Student: A glutamate juts from a helix of this target, an anti-sigma factor antagonist from Longispora, and a lysine and an arginine of our nanobody pair with it.

The target sequence is MTFAVDVADLGGRQILVTVSGEIDYATAPDLRAAISEAIDTLNPTRIRVDLARVTLLDSTGIGILVVAYRISRQMGIDFSVYNQNALVDRVLTAVGVRDLLCPPAAPAQQLVPRSRSTLTDRAEDSAV

The starting nanobody is EVQLVESGGGLVQAGGSLGLSCSASGLTYTITKRGWYRQAPGKQREFVARILNEHVRLYADTVKGRFTISRDNAKNTVYLQMNSLKPEDTAVYYCSSIDINDRQYWGQGTLVTVSS

Backbone model:
């Protein structure tokens, strides 16, 4: 798979960064440039990095993602990474940055309806 | 210092395809970013696509998946391949370039009309 980074402006100041191929020493600068350009051009409040098509992520690529996260946080931008395959997910876990970059997919139950039961007898609890 | 000339605009039916090109001349070695914007009647100019290099591309959500930006550095030319065109894509399309000092240059535009 050829390396590529595509940035999509989703509207509402949200952007999607889609990465394909291998993120390593040779390609990490392009990923950094794409994220920096997205911020400069689109002025987002949220950045999501979709790694579904990423086949390799090495320490250089991880470093770029961590720096992008830290810069985004300093600027008030919500930054996250998702859709990584099992191999990439294990790498992020082993390096200790998975929880930083990939917040829980659905903390909907932290939304715990404030521990009160639904005010109706709907079955919304079962759908979660 | 940089001159941009678009071509390839025209009339096309909805669902069709059209390719735009933009040739740059002048101090082209200073250009770091190339892109496309468009302006529909009665609307503000909006971002369509930008390419930084052969690996890094940016798209507006309204064109993602349908439009592809590319470039040929030997010809100082950037392209916009537009597929699955919709009447909403009707606009004057402007080539844009940004140099190393963040100065932005514009072409004069090429009209794309998408009919039902």
């Amino acid at each position: 798979m050829t390396f590529a980074v595509d940035v999509a402006d989703l509207g509402g100041r949200q952007i999607l960064v889609t990465v394909s191929g291998e993120i390593d020493y040779a390609t990490a600068p392009d990923l950094r440039a794409a994220i920096s350009e997205a911020i400069d051009t689109l002025n987002p409040t949220r950045i999501r990095v979709d790694l579904a098509r990423v086949t390799l992520l090495d320490s250089t690529g991880i470093g770029i993602l961590v720096v992008a996260y830290r810069i985004s946080r300093q600027m008030g931008i919500d930054f996250s990474v998702y859709n990584q395959n099992a191999l990439v997910d294990r790498v992020l876990t082993a390096v200790g940055v998975r929880d930083l970059l990939c917040p829980p997919a659905a903390p909907a139950q932290q939304l715990v309806p404030r521990s009160r039961s639904t005010l109706t007898d709907r079955a919304e609890d079962s759908a979660v | 210092e940089v001159q941009l000339v678009e071509s390839g605009g025209g009339l096309v039916q909805a669902g069709g395809s059209l390719g735009l090109s933009c040739s740059a001349s002048g101090l082209t070695y200073t250009i770091t970013k190339r892109g496309w914007y468009r302006q529909a009647p009665g609307k503000q100019r909006e971002f369509v696509a930008r390419i930084l290099n052969e690996h890094v591309r940016l798209y507006a959500d309204t064109v993602k998946g349908r439009f592809t930006i590319s470039r040929d550095n030997a010809k100082n030319t950037v392209y916009l391949q537009m597929n699955s065109l919709k009447p909403e894509d009707t606009a004057v399309y402007y080539c844009s370039s940004i140099d190393i000092n963040d100065r932005q240059y514009w072409g004069q535009g090429t009209l794309v009309t998408v009919s039902s």

What else meets there?

Tutor: Numbering sequentially along each chain, without an antibody scheme, that glutamate is Glu37. Its helix also presents Asp30, Ala33, Ala34, Ala38, Thr41 and Leu42. Beside it, a target strand including Val5, Val7 and Asp9 pairs with the backbone of the binder's CDR2. All the structures and binding outcomes here are computed rather than measured.

Student: Is the L58Y variant worth pursuing for binding?

Tutor: No, it is predicted to bind far worse. The binder's Leu58, in CDR2, nestles between strand and helix against the target's Val7, Glu37 and Ala38. Tyrosine yields no reliable pose, perhaps because its ring fits that space poorly.

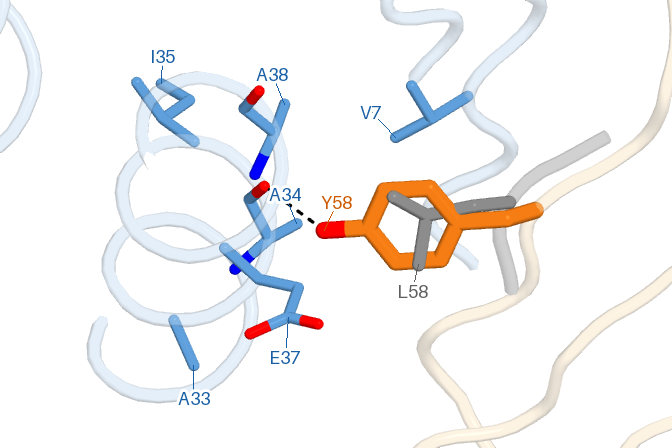
L58Y near target Val7, Glu37 and Ala38, with the old side chain gray, the new one orange and target residues blue, as in all close-ups. The close-ups each come from a single predicted structure, whose polar contacts are dashed; the text goes by what most predictions agree on, which may be fewer bonds.

Student: Imagine changing only Y59I. How would affinity compare?

Tutor: Predicted affinity is higher, making this the current lead. Both residues at this CDR2 position hydrogen-bond through their backbone to the target's Val7 and Asp9, so contacts don't explain the gain. Isoleucine's preference for strands may help.

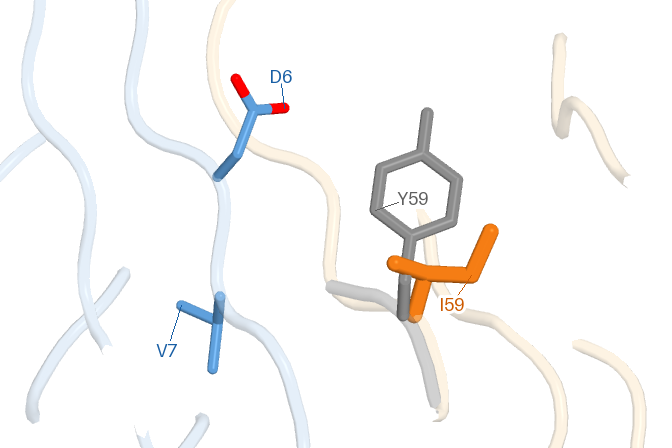
Y59I beside target Asp6 and Val7.

Student: Does K33R weaken binding?

Tutor: Yes, in the prediction it does. Lys33, in CDR1, lies against the target's Glu37 and forms a salt bridge with it. Arginine does the same, so the reason is unclear, though its broader tip may fit less comfortably.

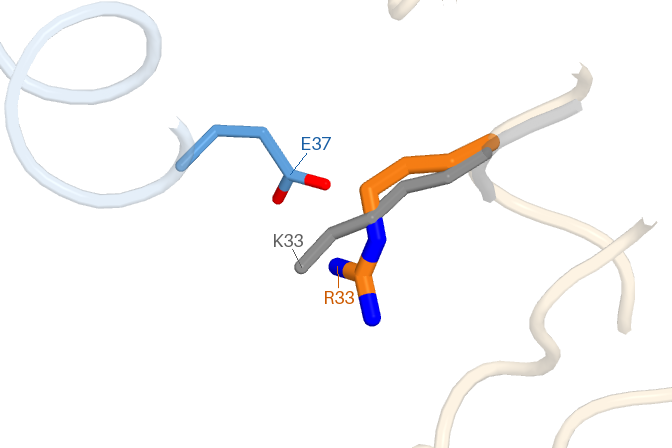
K33R with target Glu37.

Student: With Ile59 in place, is L58Y worse than the current lead?

Tutor: Yes, its predicted binding is far worse. Again no dependable pose emerges once leucine's fit against the target's Val7, Glu37 and Ala38 is gone. The neighboring isoleucine doesn't rescue it.

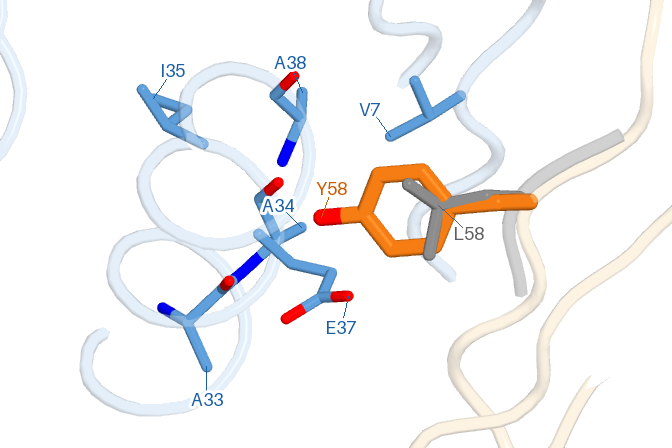
L58Y laid onto the earlier design's pose, near target Val7, Glu37 and Ala38.

Student: Which way does binding move with L52W?

Tutor: Sharply downward, as modelled. The binder's Leu52, in CDR2, rests on the helix at the target's Ala33 and Glu37. Tryptophan leaves the placement uncertain, and may be too large to lie there.

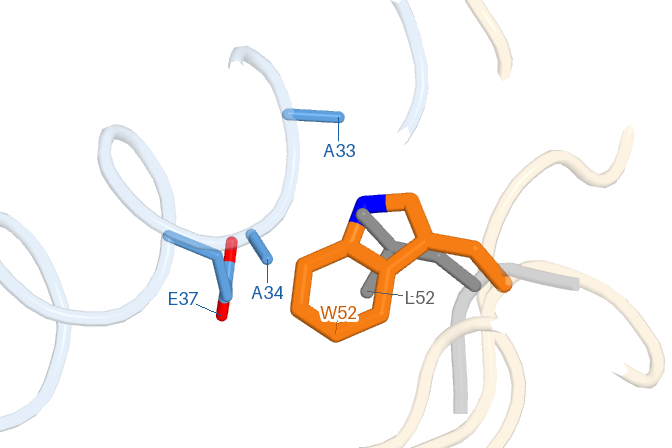
L52W beside target Ala33, Ala34 and Glu37.

Student: Is L58Q worth taking further?

Tutor: No, binding is expected to be much weaker, and the complex has no convincing arrangement. Glutamine is near leucine in size, but its amide needs hydrogen-bond partners that the target's Val7 and Ala38 side chains cannot supply. That suggests bulk isn't the only concern here.

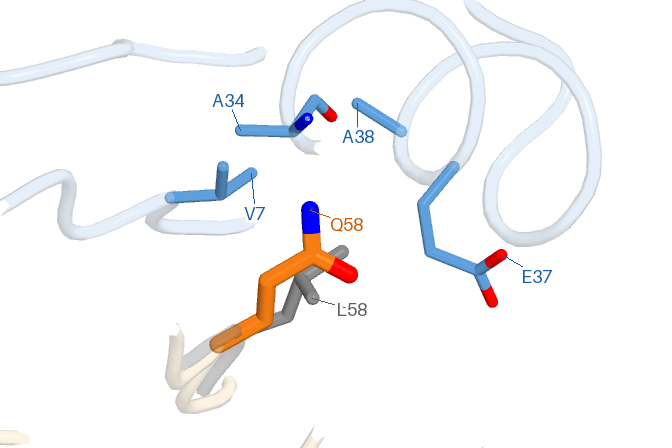
L58Q overlaid on the earlier design's pose, near target Val7, Glu37 and Ala38.

Student: Suppose the only difference from the current lead is L52N. What happens to affinity?

Tutor: Computed affinity is far lower, with no trustworthy pose. Asparagine branches like leucine but is polar, so it probably makes a poor cover for the target's Ala33 and the carbon stem of Glu37.

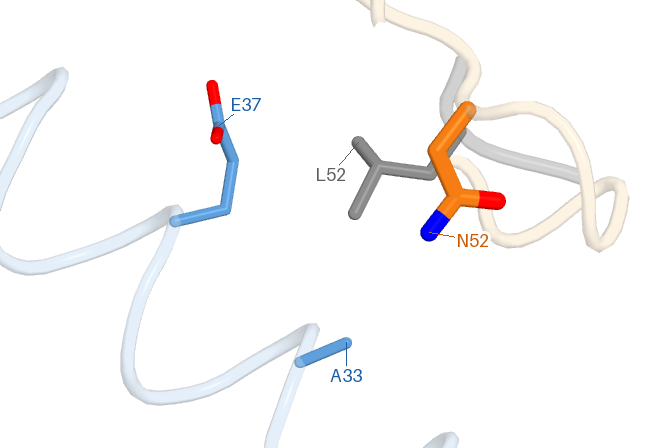
L52N superimposed on the earlier design's pose, with target Ala33 and Glu37.

Student: Does K33A cost any binding?

Tutor: Yes, a great deal is predicted to go, and the binder finds no settled position. Alanine has neither the reach nor the charge for lysine's salt bridge to the target's Glu37. Taken with the arginine result, this suggests that both charge and shape count.

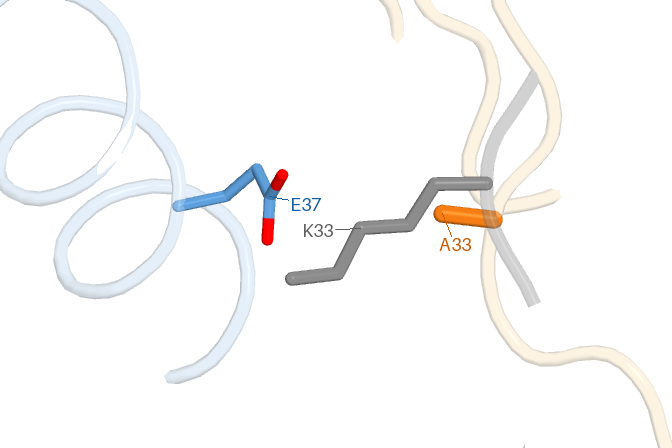
K33A facing target Glu37.

Student: Is L52E a poorer binder than the current lead?

Tutor: Yes, far poorer by prediction, and its pose is unresolved. The mutation replaces a nonpolar contact with a negative charge beside the target's Glu37, which would plausibly repel it.

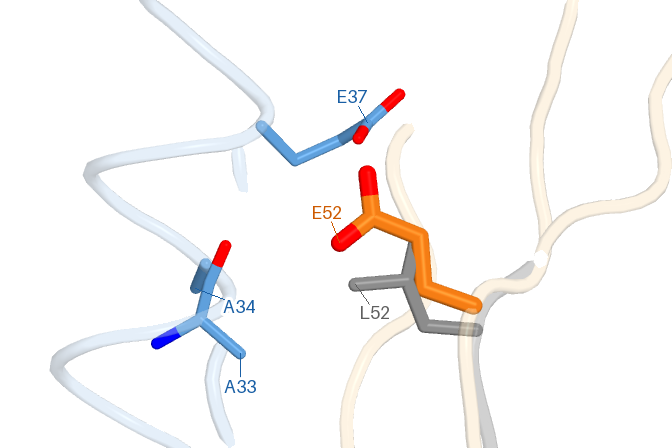
L52E laid onto the earlier design's pose, near target Ala33, Ala34 and Glu37.

Student: In which direction does H55N take binding?

Tutor: Upward, in the prediction, and it becomes the current lead, retaining Ile59. The binder's His55, in CDR2, touches the target's Phe3 and Asp30 and hydrogen-bonds to Phe3's backbone. Asparagine gives up that bond and donates one to Asp30 instead, while still touching Phe3 and pairing backbones with Val5. The carboxylate may be the better partner.

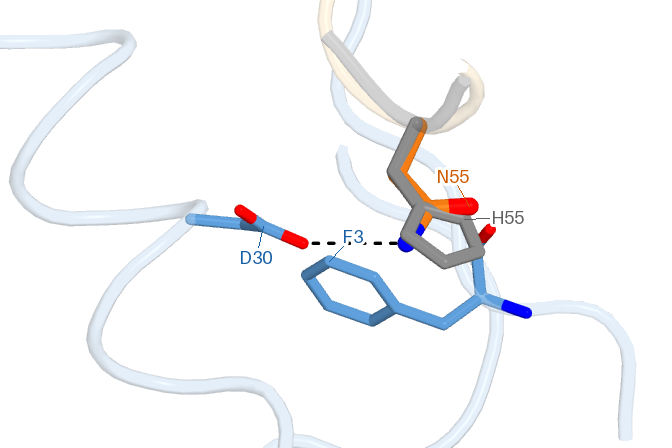
H55N with target Phe3 and Asp30.

Student: Does L58H merit pursuing?

Tutor: No, modelled binding is far worse, without a credible pose. Histidine brings a flat, polar ring where leucine meets the target's Val7, Glu37 and Ala38. Together with tyrosine and glutamine, it points to a need for a compact aliphatic side chain.

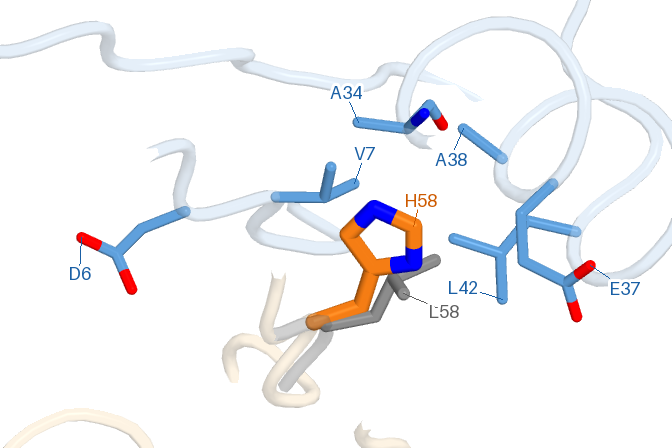
L58H overlaid on the earlier design's pose, near target Val7, Glu37, Ala38 and Leu42.

Student: Picture the current lead with just N53H. How does its affinity compare?

Tutor: It is expected to be much lower. Asn53, in CDR2, hydrogen-bonds to the target's Asp30, whereas histidine produces no clear binding arrangement. Its ring can donate a hydrogen bond too, but perhaps not at the distance and angle needed.

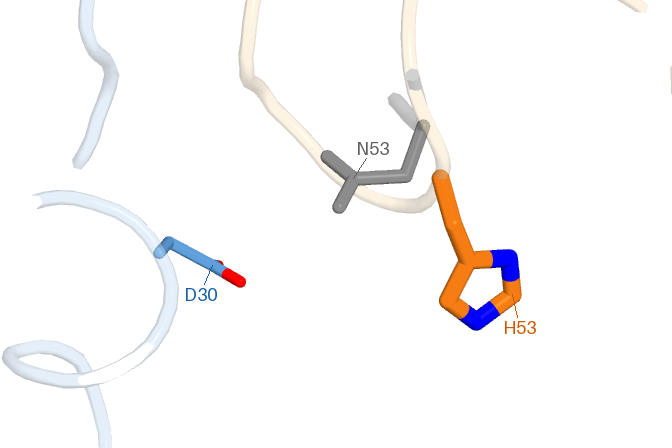
N53H beside target Asp30.

Student: Does Q104E weaken binding?

Tutor: No, it is predicted to strengthen it, so Glu104 joins Ile59 and Asn55 in the current lead. Neither glutamine nor glutamate at this CDR3 position makes lasting contact with the target, leaving the gain unexplained. An indirect effect on the nanobody's own loop is possible.

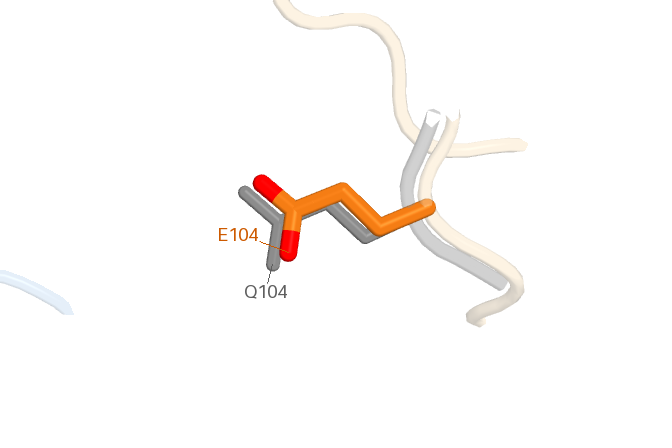
Q104E, with no target residue close enough to be drawn.

Student: Does R50N bind worse than the current lead?

Tutor: Yes, much worse, as computed. The binder's Arg50, in CDR2, lies along the target's Glu37, forms a salt bridge with it and hydrogen-bonds to Thr41. Asparagine manages only a hydrogen bond to Glu37. Framework Asp61 gains contact with the target's Asp9, but that apparently cannot replace arginine's charge and reach.

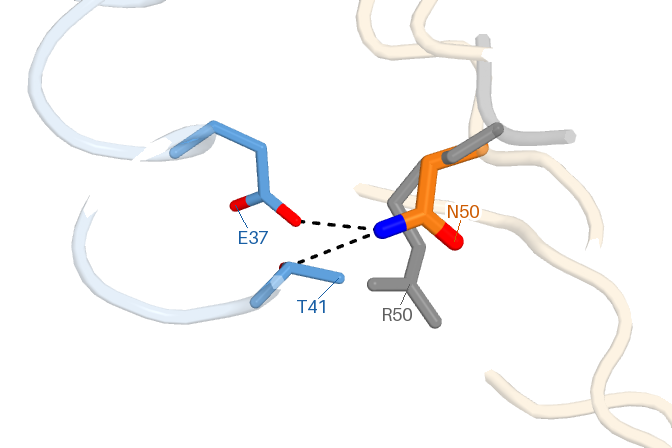
R50N with target Glu37 and Thr41.

Student: And which way does R50P shift binding?

Tutor: Steeply downward, by prediction, with no reliable placement. Proline offers neither a charge for the target's Glu37 nor a donor for Thr41, and it may also distort the binder's strand.

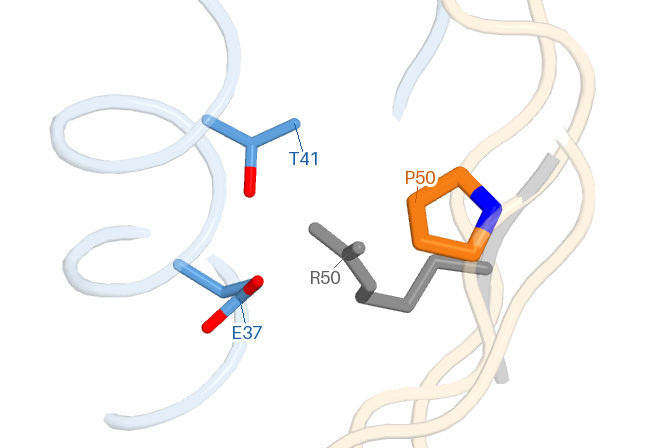
R50P superimposed on the earlier design's pose, with target Glu37 and Thr41.

Student: Is R57H worth following up?

Tutor: No, predicted binding is far weaker. The backbone of Arg57, in CDR2, hydrogen-bonds to the target's Val5 and Val7, and with histidine only the Val7 pairing remains. A side chain can apparently influence strand pairing even when the backbone makes the bonds.

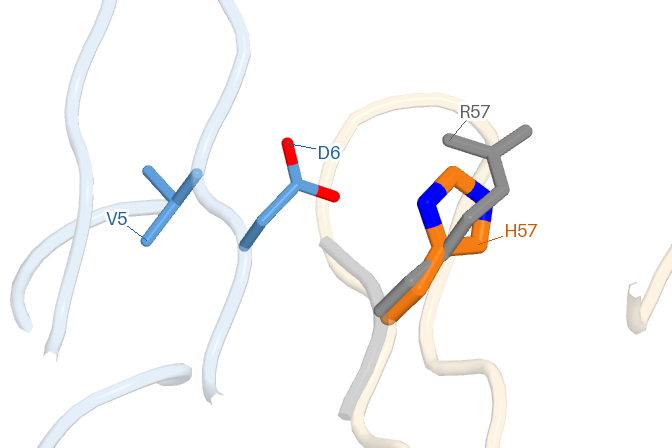
R57H beside target Val5 and Asp6.

Student: Imagine N53R as the sole change. Where does affinity land?

Tutor: Far below the current lead's, in the prediction. Arginine leans against the target's Asp30 and forms a salt bridge in place of asparagine's hydrogen bond. That sounds favorable, so contacts alone don't explain the loss. Like histidine, it may be too large for this turn.

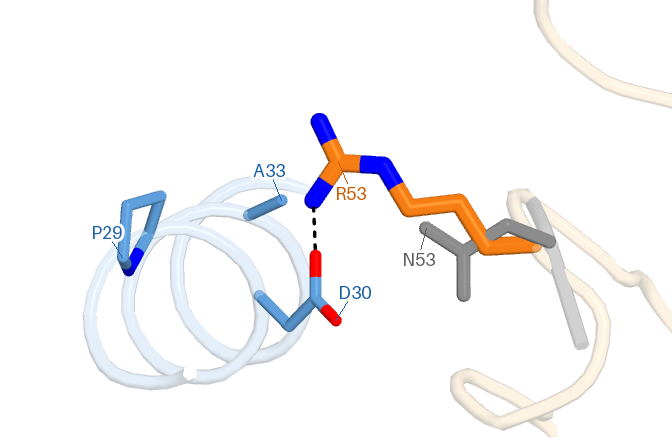
N53R near target Pro29, Asp30 and Ala33.

Student: Does L52I reduce binding?

Tutor: Yes, it is predicted to, though less severely than tryptophan, asparagine or glutamate. Isoleucine keeps contact with the target's Glu37 but loses Ala33. Staying nonpolar and similar in size seems to help, yet branching nearer the backbone probably spoils the fit.

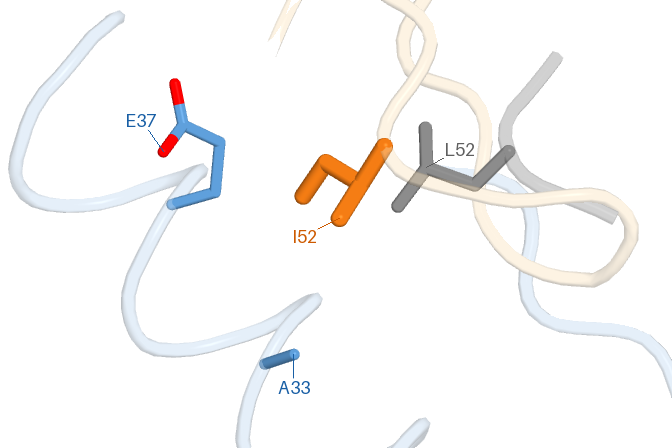
L52I with target Ala33 and Glu37.

Student: Which design comes out best overall?

Tutor: The one carrying H55N+Y59I+Q104E. It is predicted to bind far better than the start, with moderate confidence in the modelled interface.

Its sequence is EVQLVESGGGLVQAGGSLGLSCSASGLTYTITKRGWYRQAPGKQREFVARILNENVRLIADTVKGRFTISRDNAKNTVYLQMNSLKPEDTAVYYCSSIDINDREYWGQGTLVTVSS

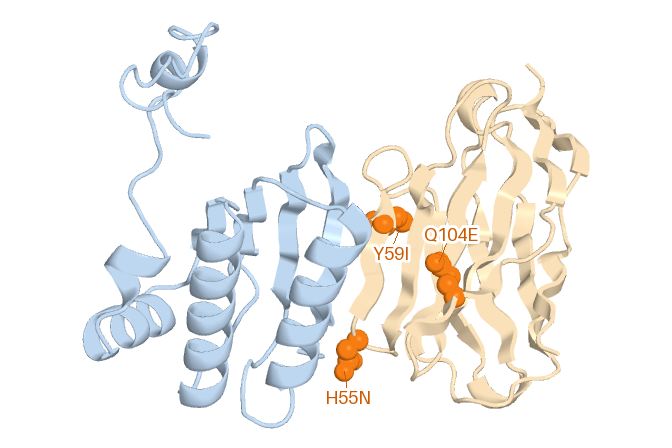
The whole final complex, with the target pale blue, the binder pale orange and side chains that differ from the start as orange spheres.

Student: So what does this target want from a binder?

Tutor: The predictions favor surrounding the target's Glu37 with positive charge, from lysine at binder position 33 and arginine at 50, which also reaches Thr41. They favor leucine at binder positions 52 and 58 for the nonpolar surface around the target's Ala33, Val7 and Ala38, and small hydrogen-bond donors, asparagines at 53 and 55, for its Asp30.

They also favor unbroken backbone pairing along the target's Val5, Val7 and Asp9, with arginine at binder position 57 and isoleucine at 59. Glutamate is preferred at 104, for unclear reasons. Framework Phe47, Asp61 and Lys64 add contacts, but no variant tests them.

The predictions disfavor rings or polar groups in place of either leucine, stripping the charges facing the target's Glu37, and enlarging the binder's Asn53. Even swaps as conservative as K33R and L52I lower predicted binding.